User: A lone tryptophan sits among many charged side chains at a mostly helical site on an Actinomycetes SAV-6107-like HEPN domain-containing protein. I have an antibody Fv to set against it.

The target sequence is: MSATAVLDLLDRSRESLIDARHETTVDRRYQIAHLAALRAGAAVLAARSRPSARVRGMVTVWDLVPALAPELAEWSAVFARCASRRGRVSAREADDLLRDAERFLELVAHSLTR

The starting Fv is: VH: QVQLTESGPGLVAPSQSLSITCTVSGFSLSYYNIHWVRQPPGKGLEWLVVIEINGYKDYNSALKSRLSISKDNSKSQVFLKMNSLQTDDTAMYYCARGLVLEYWGQGTTLTVSS VL: DIELTQSPATLSVTPGDSVSLSCRASQSVSSRVHWYQQKSHESPRLLIKYADDLESGIPSRFSGSGSGTDFTLSINSVETEDFGMYFCQQPSRDSDTFGGGTKLEIK

Computed backbone of the complex, before any changes:
């Protein structure tokens, strides 16, 4: 694991949040907000996971974060539900996810830089 | 195990300030958000404020000008202050833990009366 | 702000009845609705999170459903310990709100 990879993921998460704030298409705003959260979660994996970890079946970032960052476990549940969301998304739902992703990135940065 | 305990003054005169404390045990304030919720006698629940693990705060917009929250992680305490009390602030005041309010204290009664 | 309207305000039933309690949001909240029970002189207790996820330790006669604006808490075969108040909540940072509650009482 490299510190450069972690910082790159955090930067890309920040870039995704900026993109989401300016996205006028509701479904795309929702998708980009979730991507920002995924990138922040991937930074946790990059910082804290062991390279030799065996993957069984289909696992997501949100399956792995609770063990690596217990302080973020509740957030994993929030974003896992977003990943399974189907159908049209309201503007309120997209904006709520954006705010959640912004808070999550701040919490990840706090957890990784202490 | 997980426990939250509220303590406060009980009786306060109108126009004065409320200060109440939530003391927690069985978990760290570094891992969990804390909320304040109140319930007027015989009425429903009203969310007041949250303080997050990194100190971020969010307030009920109708009450924001009168509320402040802080915490001391080393003392396992969260502090709520409310200014300019009126008789309709009479209520049971609860603290609760989590993104979803999974653990609640027993509450402390505040009566605002002259 | 999002308003949550719970209906009915009071529901009088006999133990053994099956009931449904309604929570309607003024705007879509996806599945971000939580349900709480509050018995007389007690603190609220979380029953259902995210519309349909039963909290650990809650009896399986409780279930939740709904998405968007219309949410339902169902109790299959009400027991005597189930009487009390039921509240729905939608958590949002600047508009976290509770519904007005439904009182479940013995007929």
């Amino acid at each position: 694991m490299s510190a450069t990879a972690v910082l790159d993921l955090l930067d890309r998460s920040r870039e995704s949040l900026i993109d989401a704030r300016h996205e006028t298409t509701v479904d795309r705003r929702y998708q980009i907000a979730h991507l920002a959260a995924l990138r922040a979660g991937a930074a946790v994996l990059a910082a804290r996971s062991r390279p030799s970890a065996r993957v069984r079946g289909m696992v997501t970032v949100w399956d792995l974060v609770p063990a690596l960052a217990p302080e973020l476990a509740e957030w994993s549940a929030v974003f896992a539900r977003c990943a399974s969301r189907r159908g049209r998304v309201s503007a309120r739902e997209a904006d709520d996810l954006l705010r959640d992703a912004e808070r999550f990135l701040e919490l990840v940065a706090h957890s990784l830089t202490r | 195990q997980v426990q939250l305990t509220e303590s406060g003054p009980g009786l306060v005169a109108p126009s004065q300030s409320l200060s109440i404390t939530c003391t927690v045990s069985g978990f760290s304030l570094s891992y969990y958000n804390i909320h304040w919720v109140r319930q007027p006698p015989g009425k429903g629940l009203e969310w007041l404020v949250v303080i997050e693990i990194n100190g971020y705060k969010d307030y009920n917009s109708a009450l924001k000008s009168r509320l402040s929250i802080s915490k001391d992680n080393s003392k396992s305490q969260v502090f709520l202050k409310m200014n300019s009390l009126q008789t309709d602030d009479t209520a049971m005041y609860y603290c609760a833990r989590g993104l979803v309010l999974e653990y609640w204290g027993q509450g402390t009664t505040l009566t605002v009366s002259s | 702000d999002i308003e949550l309207t719970q209906s009915p305000a009071t529901l009088s039933v006999t133990p053994g009845d099956s009931v449904s309690l309604s929570c309607r949001a003024s705007q879509s909240v996806s599945s971000r609705v939580h349900w709480y029970q509050q018995k007389s002189h007690e603190s609220p207790r979380l029953l259902i999170k995210y519309a349909d996820d039963l909290e650990s330790g809650i009896p399986s006669r409780f279930s939740g459903s709904g998405s968007g604006t219309d949410f339902t808490l169902s109790i299959n075969s009400v027991e005597t310990e189930d009487f009390g108040m039921y509240f729905c909540q939608q958590p949002s940072r600047d508009s976290d709100t509770f519904g007005g509650g439904t009182k479940l009482e013995i007929k």

Advisor: Every structure and outcome here is a computed view of the interface, with no laboratory measurement behind it. Numbering is sequential along each chain. Binder residues are marked VH or VL, and unmarked ones are the target's.

User: What is the expected affinity change for VH Tyr32Trp + VH Leu99Ile + VL Asp94Tyr?

Advisor: A large predicted decrease, so the starting Fv remains the working design. Originally, VH Tyr32 rests against Glu74, while VH Leu99 touches Glu74 and Trp75 and hydrogen-bonds to Glu74 through the backbone. VL Asp94 has no stable partner. The variant cannot be placed reliably, leaving the cause open.

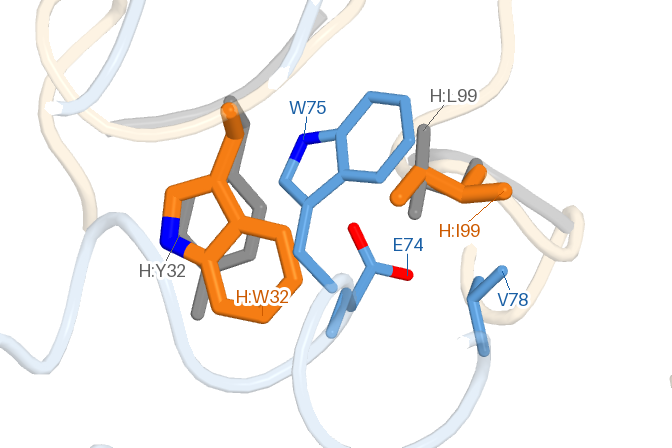
VH Leu99Ile and VH Tyr32Trp are shown near Glu74, Trp75 and Val78, with old side chains gray, new ones orange and target residues blue. Throughout, dashed lines are the polar contacts of just the one model drawn; only those that persist from model to model count as bonds in the text.

User: Will the target be bound less tightly after VH Tyr56Trp + VH Leu99Arg?

Advisor: Yes, far less tightly in the prediction, and the pair is dropped. VH Tyr56 starts against Arg103, and VH Leu99 against Glu74 and Trp75. Both replacements are bigger, but with no dependable pose, neither can be blamed.

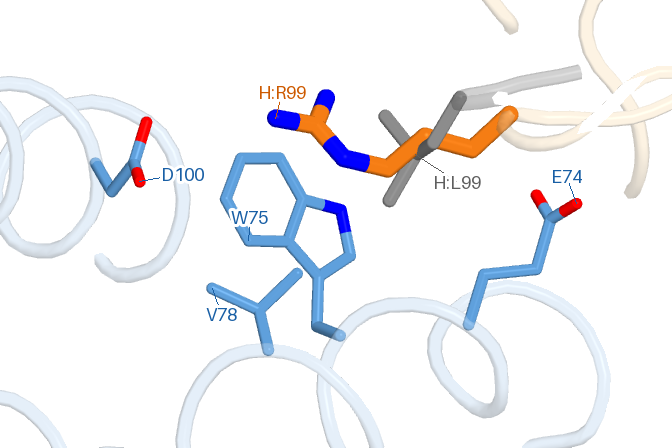
VH Leu99Arg is shown with Glu74, Trp75, Val78 and Asp100.

User: What does VH Glu52Trp do to binding?

Advisor: It strengthens predicted binding, giving a new working design. This CDR-H2 position trades a salt bridge with Arg103 for an indole lying against Trp75, Arg103 and Leu107. The broad ring probably suits that largely nonpolar surface. Arg103 loses its hydrogen bond with VH Asn54 but finds another acidic partner in VH Asp58.

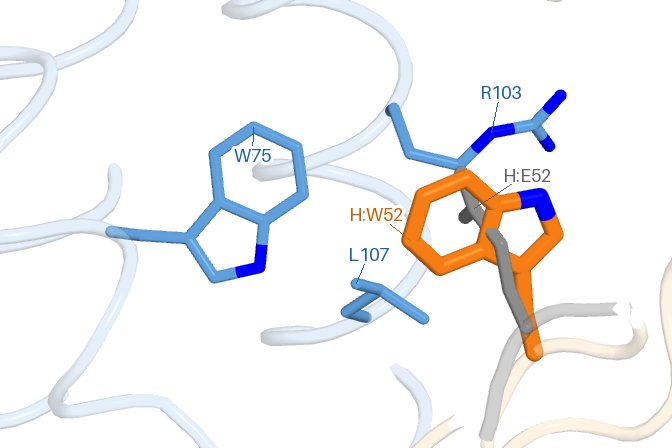
VH Glu52Trp is shown with Trp75, Arg103 and Leu107.

User: What affinity change is expected from VH Ile53Asn + VH Tyr56Glu?

Advisor: None to speak of in the model, and neither is kept. VH position 53 goes from touching Glu71 to touching only Leu107, which the isoleucine also reaches. VH Glu56 bridges to Arg103 but sits near Glu106, the tyrosine's former contact, so attraction and repulsion may cancel.

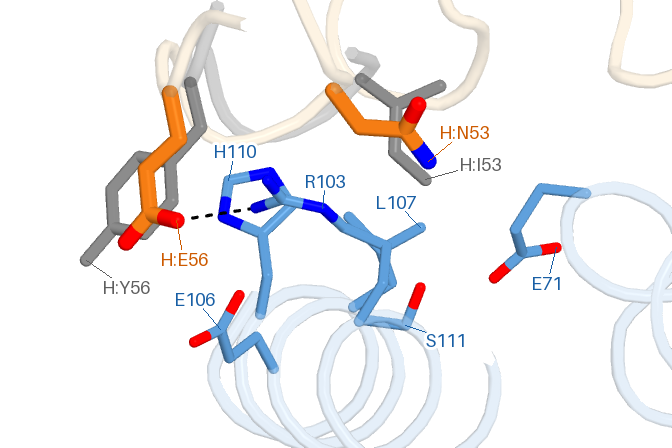
VH Ile53Asn and VH Tyr56Glu are shown with Glu71, Arg103, Glu106, Leu107, His110 and Ser111.

User: Is the target held less tightly after VH Tyr31Lys + VL Tyr50Phe?

Advisor: Yes, less tightly by prediction, so both tyrosines stay. In CDR-H1, the lysine keeps Glu71 but loses the ring's contact with Pro70. In CDR-L2, phenylalanine still meets Ala77, Val78 and Arg81, but a backbone hydrogen bond with Arg81 disappears. Either loss could matter.

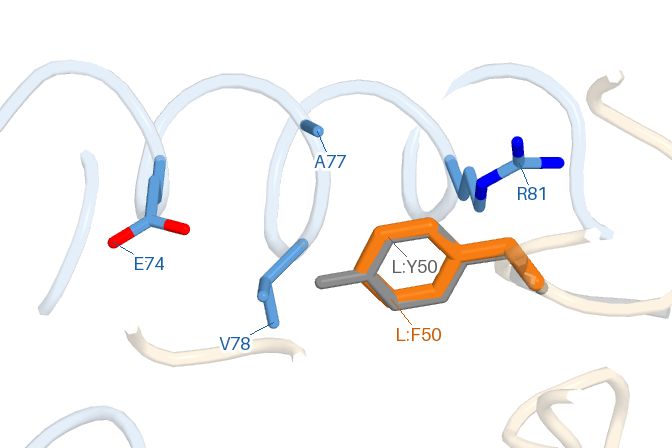
VL Tyr50Phe is shown with Glu74, Ala77, Val78 and Arg81.

User: How does VH Tyr56Leu + VH Lys57Ala affect binding?

Advisor: It strengthens modelled binding, and both substitutions join the working design. VH Tyr56 leans on Glu106, whereas leucine only grazes Glu106 and Arg103. VH Lys57 has no lasting contact, and alanine just brushes Arg103. Removing positive charge near that arginine may help, but these light contacts do not explain the gain.

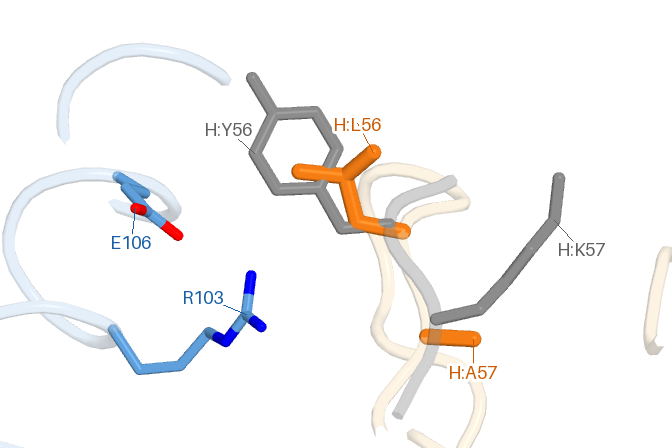
VH Tyr56Leu and VH Lys57Ala are shown with Arg103 and Glu106.

User: What is the expected change for VH Asn33Ser + VH Ile53Gly + VL Arg93Leu?

Advisor: A decrease in predicted affinity, so the variant is set aside. VH position 33 skims Glu74 either way, while VH Gly53 gives up the contact with Glu71. In CDR-L3, VL Arg93 bridges to the target's Glu102 but lies near the similarly charged Arg103; leucine instead rests against Arg99. This variant alone cannot separate the effects.

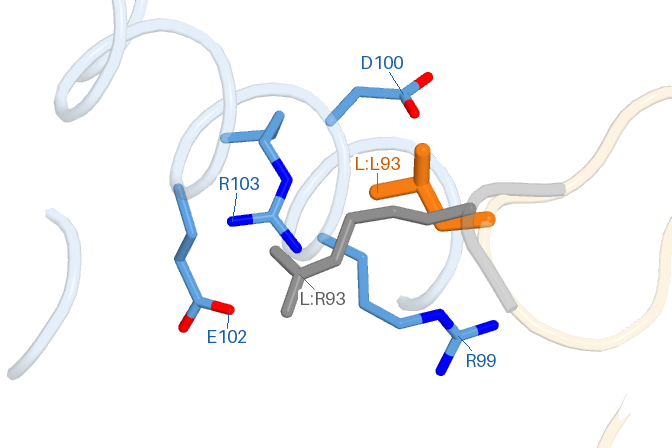
VL Arg93Leu is shown with the target's Arg99, Asp100, Glu102 and Arg103.

User: Will binding be looser with VH Asn33Ser alone?

Advisor: No, it is predicted to be about equally tight, and asparagine stays. Both small polar side chains only brush Glu74, so there seems little to lose.

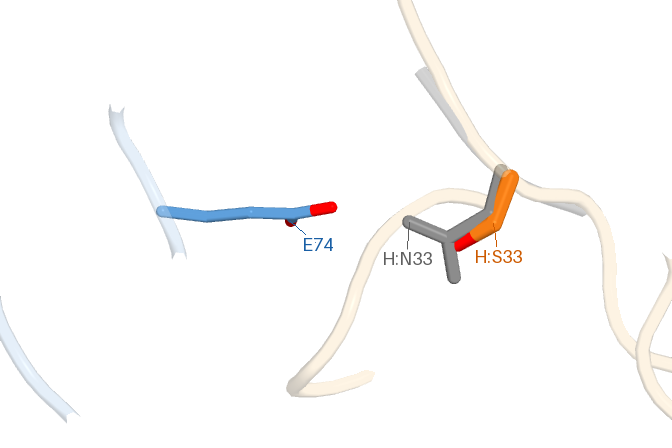
VH Asn33Ser is shown with Glu74.

User: What does VH Asn54Val do to binding?

Advisor: It greatly weakens predicted binding and is discarded. Valine touches Leu107 and His110 just as asparagine does, so its own contacts offer no explanation. However, VH Trp52 loses Leu107 and VH Tyr31 loses Pro70. A beta-branched residue may fit this CDR-H2 turn poorly and shift its neighbors.

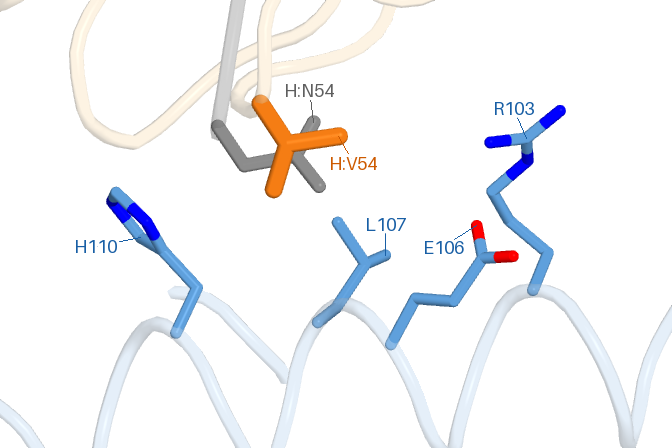
VH Asn54Val is shown with Arg103, Glu106, Leu107 and His110.

User: What affinity change is expected for VL Arg93Leu alone?

Advisor: Essentially none is predicted, so the working design stands. The salt bridge to the target's Glu102 goes, but so does the repulsion from Arg103, and leucine settles against Arg99. These plausibly balance. Since VH Asn33Ser is also neutral, VH Ile53Gly becomes the likeliest cause of the earlier triple variant's decline, though it is not isolated.

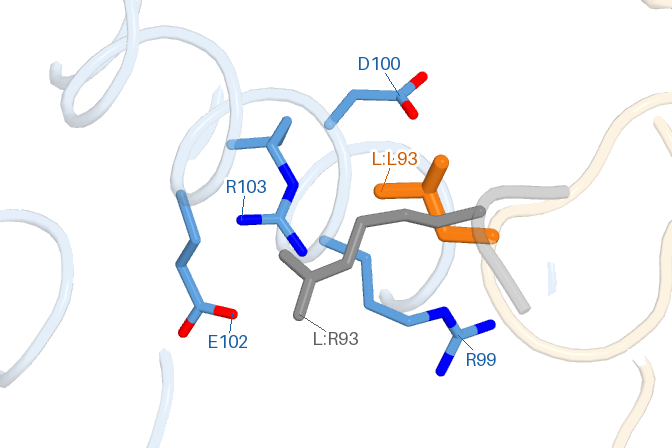
VL Arg93Leu is shown with the target's Arg99, Asp100, Glu102 and Arg103.

User: Will the target be bound less tightly after VH Asp58Tyr + VL Ser30Gly + VL Asp94Gly?

Advisor: Yes, much less tightly in the model, and none is kept. VH Tyr58 touches Arg103 but cannot replace the aspartate's salt bridge. In CDR-L1, VL Gly30 loses the serine's hydrogen bonds to Glu93, and VL Gly94 loses a faint contact with Arg99. The missing polar bonds and more flexible loops could all contribute.

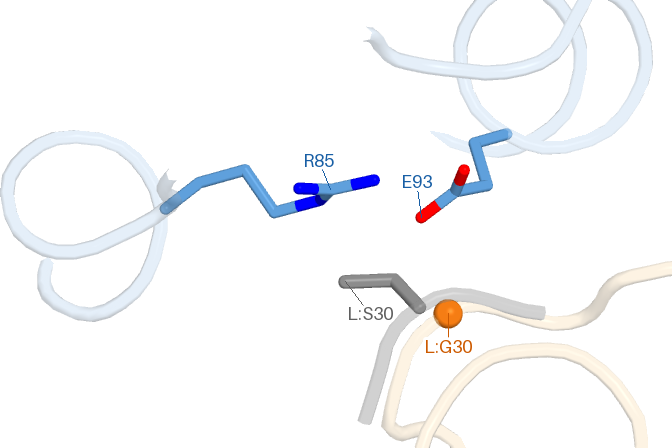
VL Ser30Gly is shown with Arg85 and Glu93.

User: What does VH Tyr31Ser + VH Leu99Arg do?

Advisor: It weakens computed binding, so the working design is unchanged. VH Ser31 keeps Glu71 but loses Pro70, as lysine does. In CDR-H3, VH Arg99 preserves the leucine's contacts with Glu74 and Trp75, reaches Val78 and bridges to Asp100. Those additions may not repay the lost tyrosine ring or the cost of burying a charge.

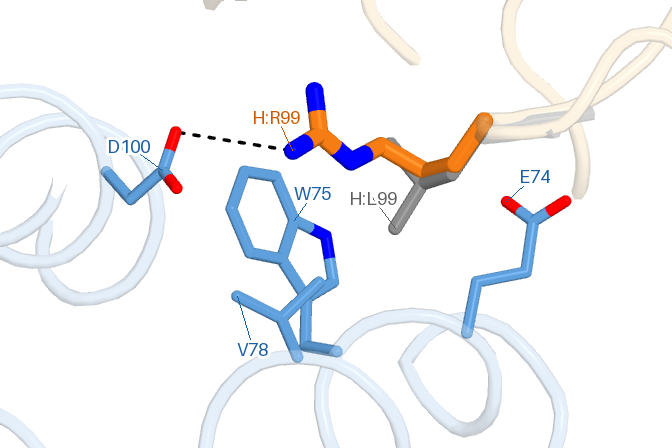
VH Leu99Arg is shown with Glu74, Trp75, Val78 and Asp100.

User: What is the expected affinity change for VH Ile53Gly + VH Asn54Val?

Advisor: A predicted decrease, and the pair is dropped. Glycine loses Glu71, while valine leaves His110 and only skims Glu106 and Leu107. VH Trp52 again loses Leu107. The decline is milder than with valine alone, perhaps because glycine gives the turn some slack.

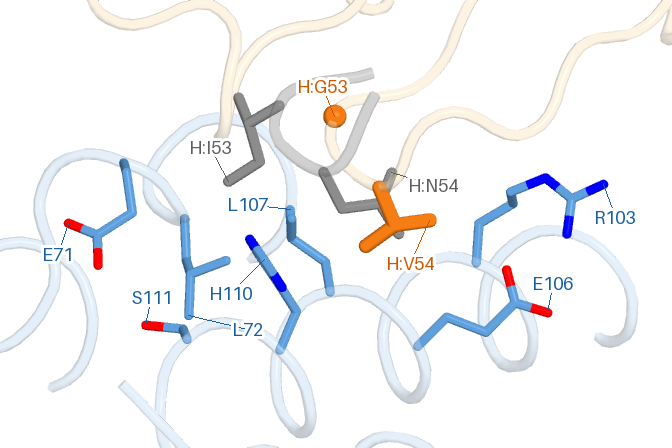
VH Asn54Val and VH Ile53Gly are shown with Glu71, Leu72, Arg103, Glu106, Leu107, His110 and Ser111.

User: Is the target bound less tightly after VH Val100Leu + VL Gln90Arg + VL Arg93Leu?

Advisor: No, it is predicted to be bound more tightly, and all three enter the working design. VH position 100 grazes Glu74 before and after. VL Arg90 trades the glutamine's hydrogen bond with Arg92 for a salt bridge with Asp96, despite Arg92's nearby positive charge. VL Leu93 again leaves the target's Glu102 and Arg103 for Arg99, and VH Asn33 gains a hydrogen bond to Glu74. Since VL Arg93Leu is neutral alone, the gain probably needs at least one of its companions.

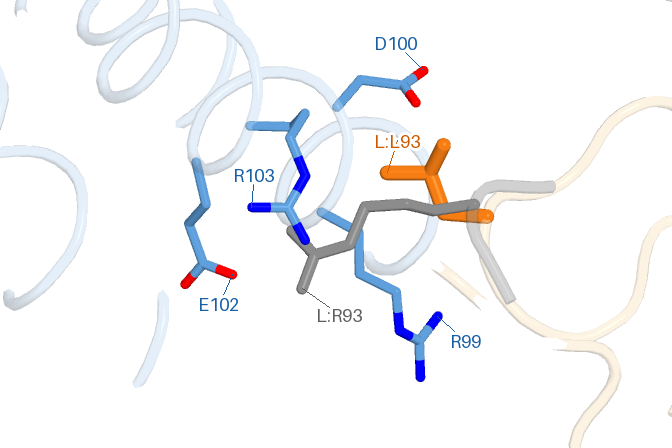
VL Arg93Leu is shown with the target's Arg99, Asp100, Glu102 and Arg103.

User: What does VH Tyr31Ser + VH Ile53Gly + VH Asn54Val do to binding?

Advisor: It sharply weakens predicted binding and is not adopted. Serine hardly reaches Pro70 and Glu71, both contacts of the tyrosine. Glycine loses Glu71 and His110, and valine slides from Leu107 toward Ser111 while keeping His110. Together they seem to loosen the hold on this end of the site.

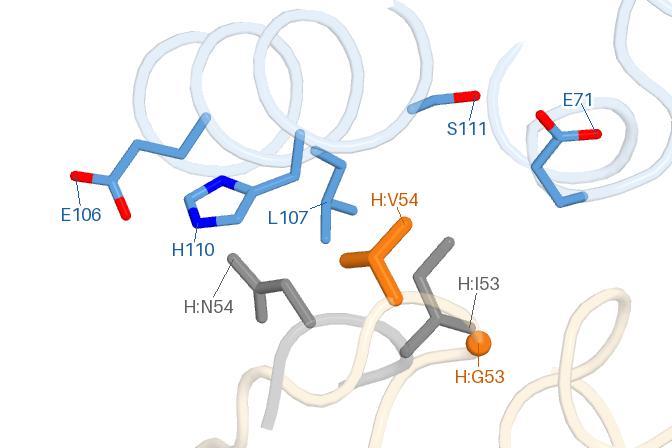
VH Asn54Val and VH Ile53Gly are shown with Glu71, Glu106, Leu107, His110 and Ser111.

User: Which design is best overall?

Advisor: The one with VH Glu52Trp + VH Tyr56Leu + VH Lys57Ala + VH Val100Leu + VL Gln90Arg + VL Arg93Leu. Its predicted binding is far stronger than the starting Fv's, and its interface is modelled with confidence.

Its sequence is: VH: QVQLTESGPGLVAPSQSLSITCTVSGFSLSYYNIHWVRQPPGKGLEWLVVIWINGLADYNSALKSRLSISKDNSKSQVFLKMNSLQTDDTAMYYCARGLLLEYWGQGTTLTVSS VL: DIELTQSPATLSVTPGDSVSLSCRASQSVSSRVHWYQQKSHESPRLLIKYADDLESGIPSRFSGSGSGTDFTLSINSVETEDFGMYFCQRPSLDSDTFGGGTKLEIK

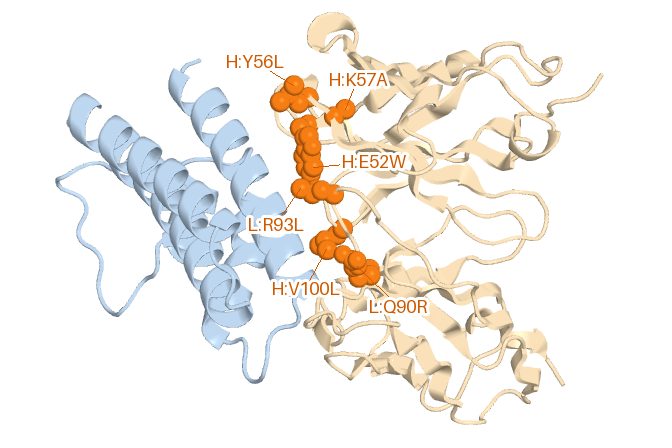
The whole final complex is shown with the target pale blue, the binder pale orange and side chains that differ from the start as orange spheres.

User: What does this target want from a binder?

Advisor: The predictions favor a large aromatic at VH position 52, covering Trp75, Arg103 and Leu107, which is the one gain traced to a single substitution. Around it, they favor VH Tyr31 over Pro70 and Glu71, a substantial side chain at VH position 53, VH Asn54 beside Leu107 and His110, and VH Leu99 against Glu74 and Trp75. Uncharged VH Leu56 and VH Ala57 do well together.

The favored design also matches the surrounding charges: VH Asp58 with Arg103, VL Arg32 with Asp100, VL Asp53 with Arg81, VL Arg90 with Asp96 and VL Asp94 with Arg99. VL Ser30 hydrogen-bonds to Glu93, and VL Tyr50 covers Ala77 and Arg81. These pairings are not tested individually.

The predictions argue most directly against valine at VH position 54. From combined variants only, they also discourage losing the ring at VH position 31, replacing VH Leu99, or cutting contact residues down to glycine. An added salt bridge does not by itself ensure better predicted binding.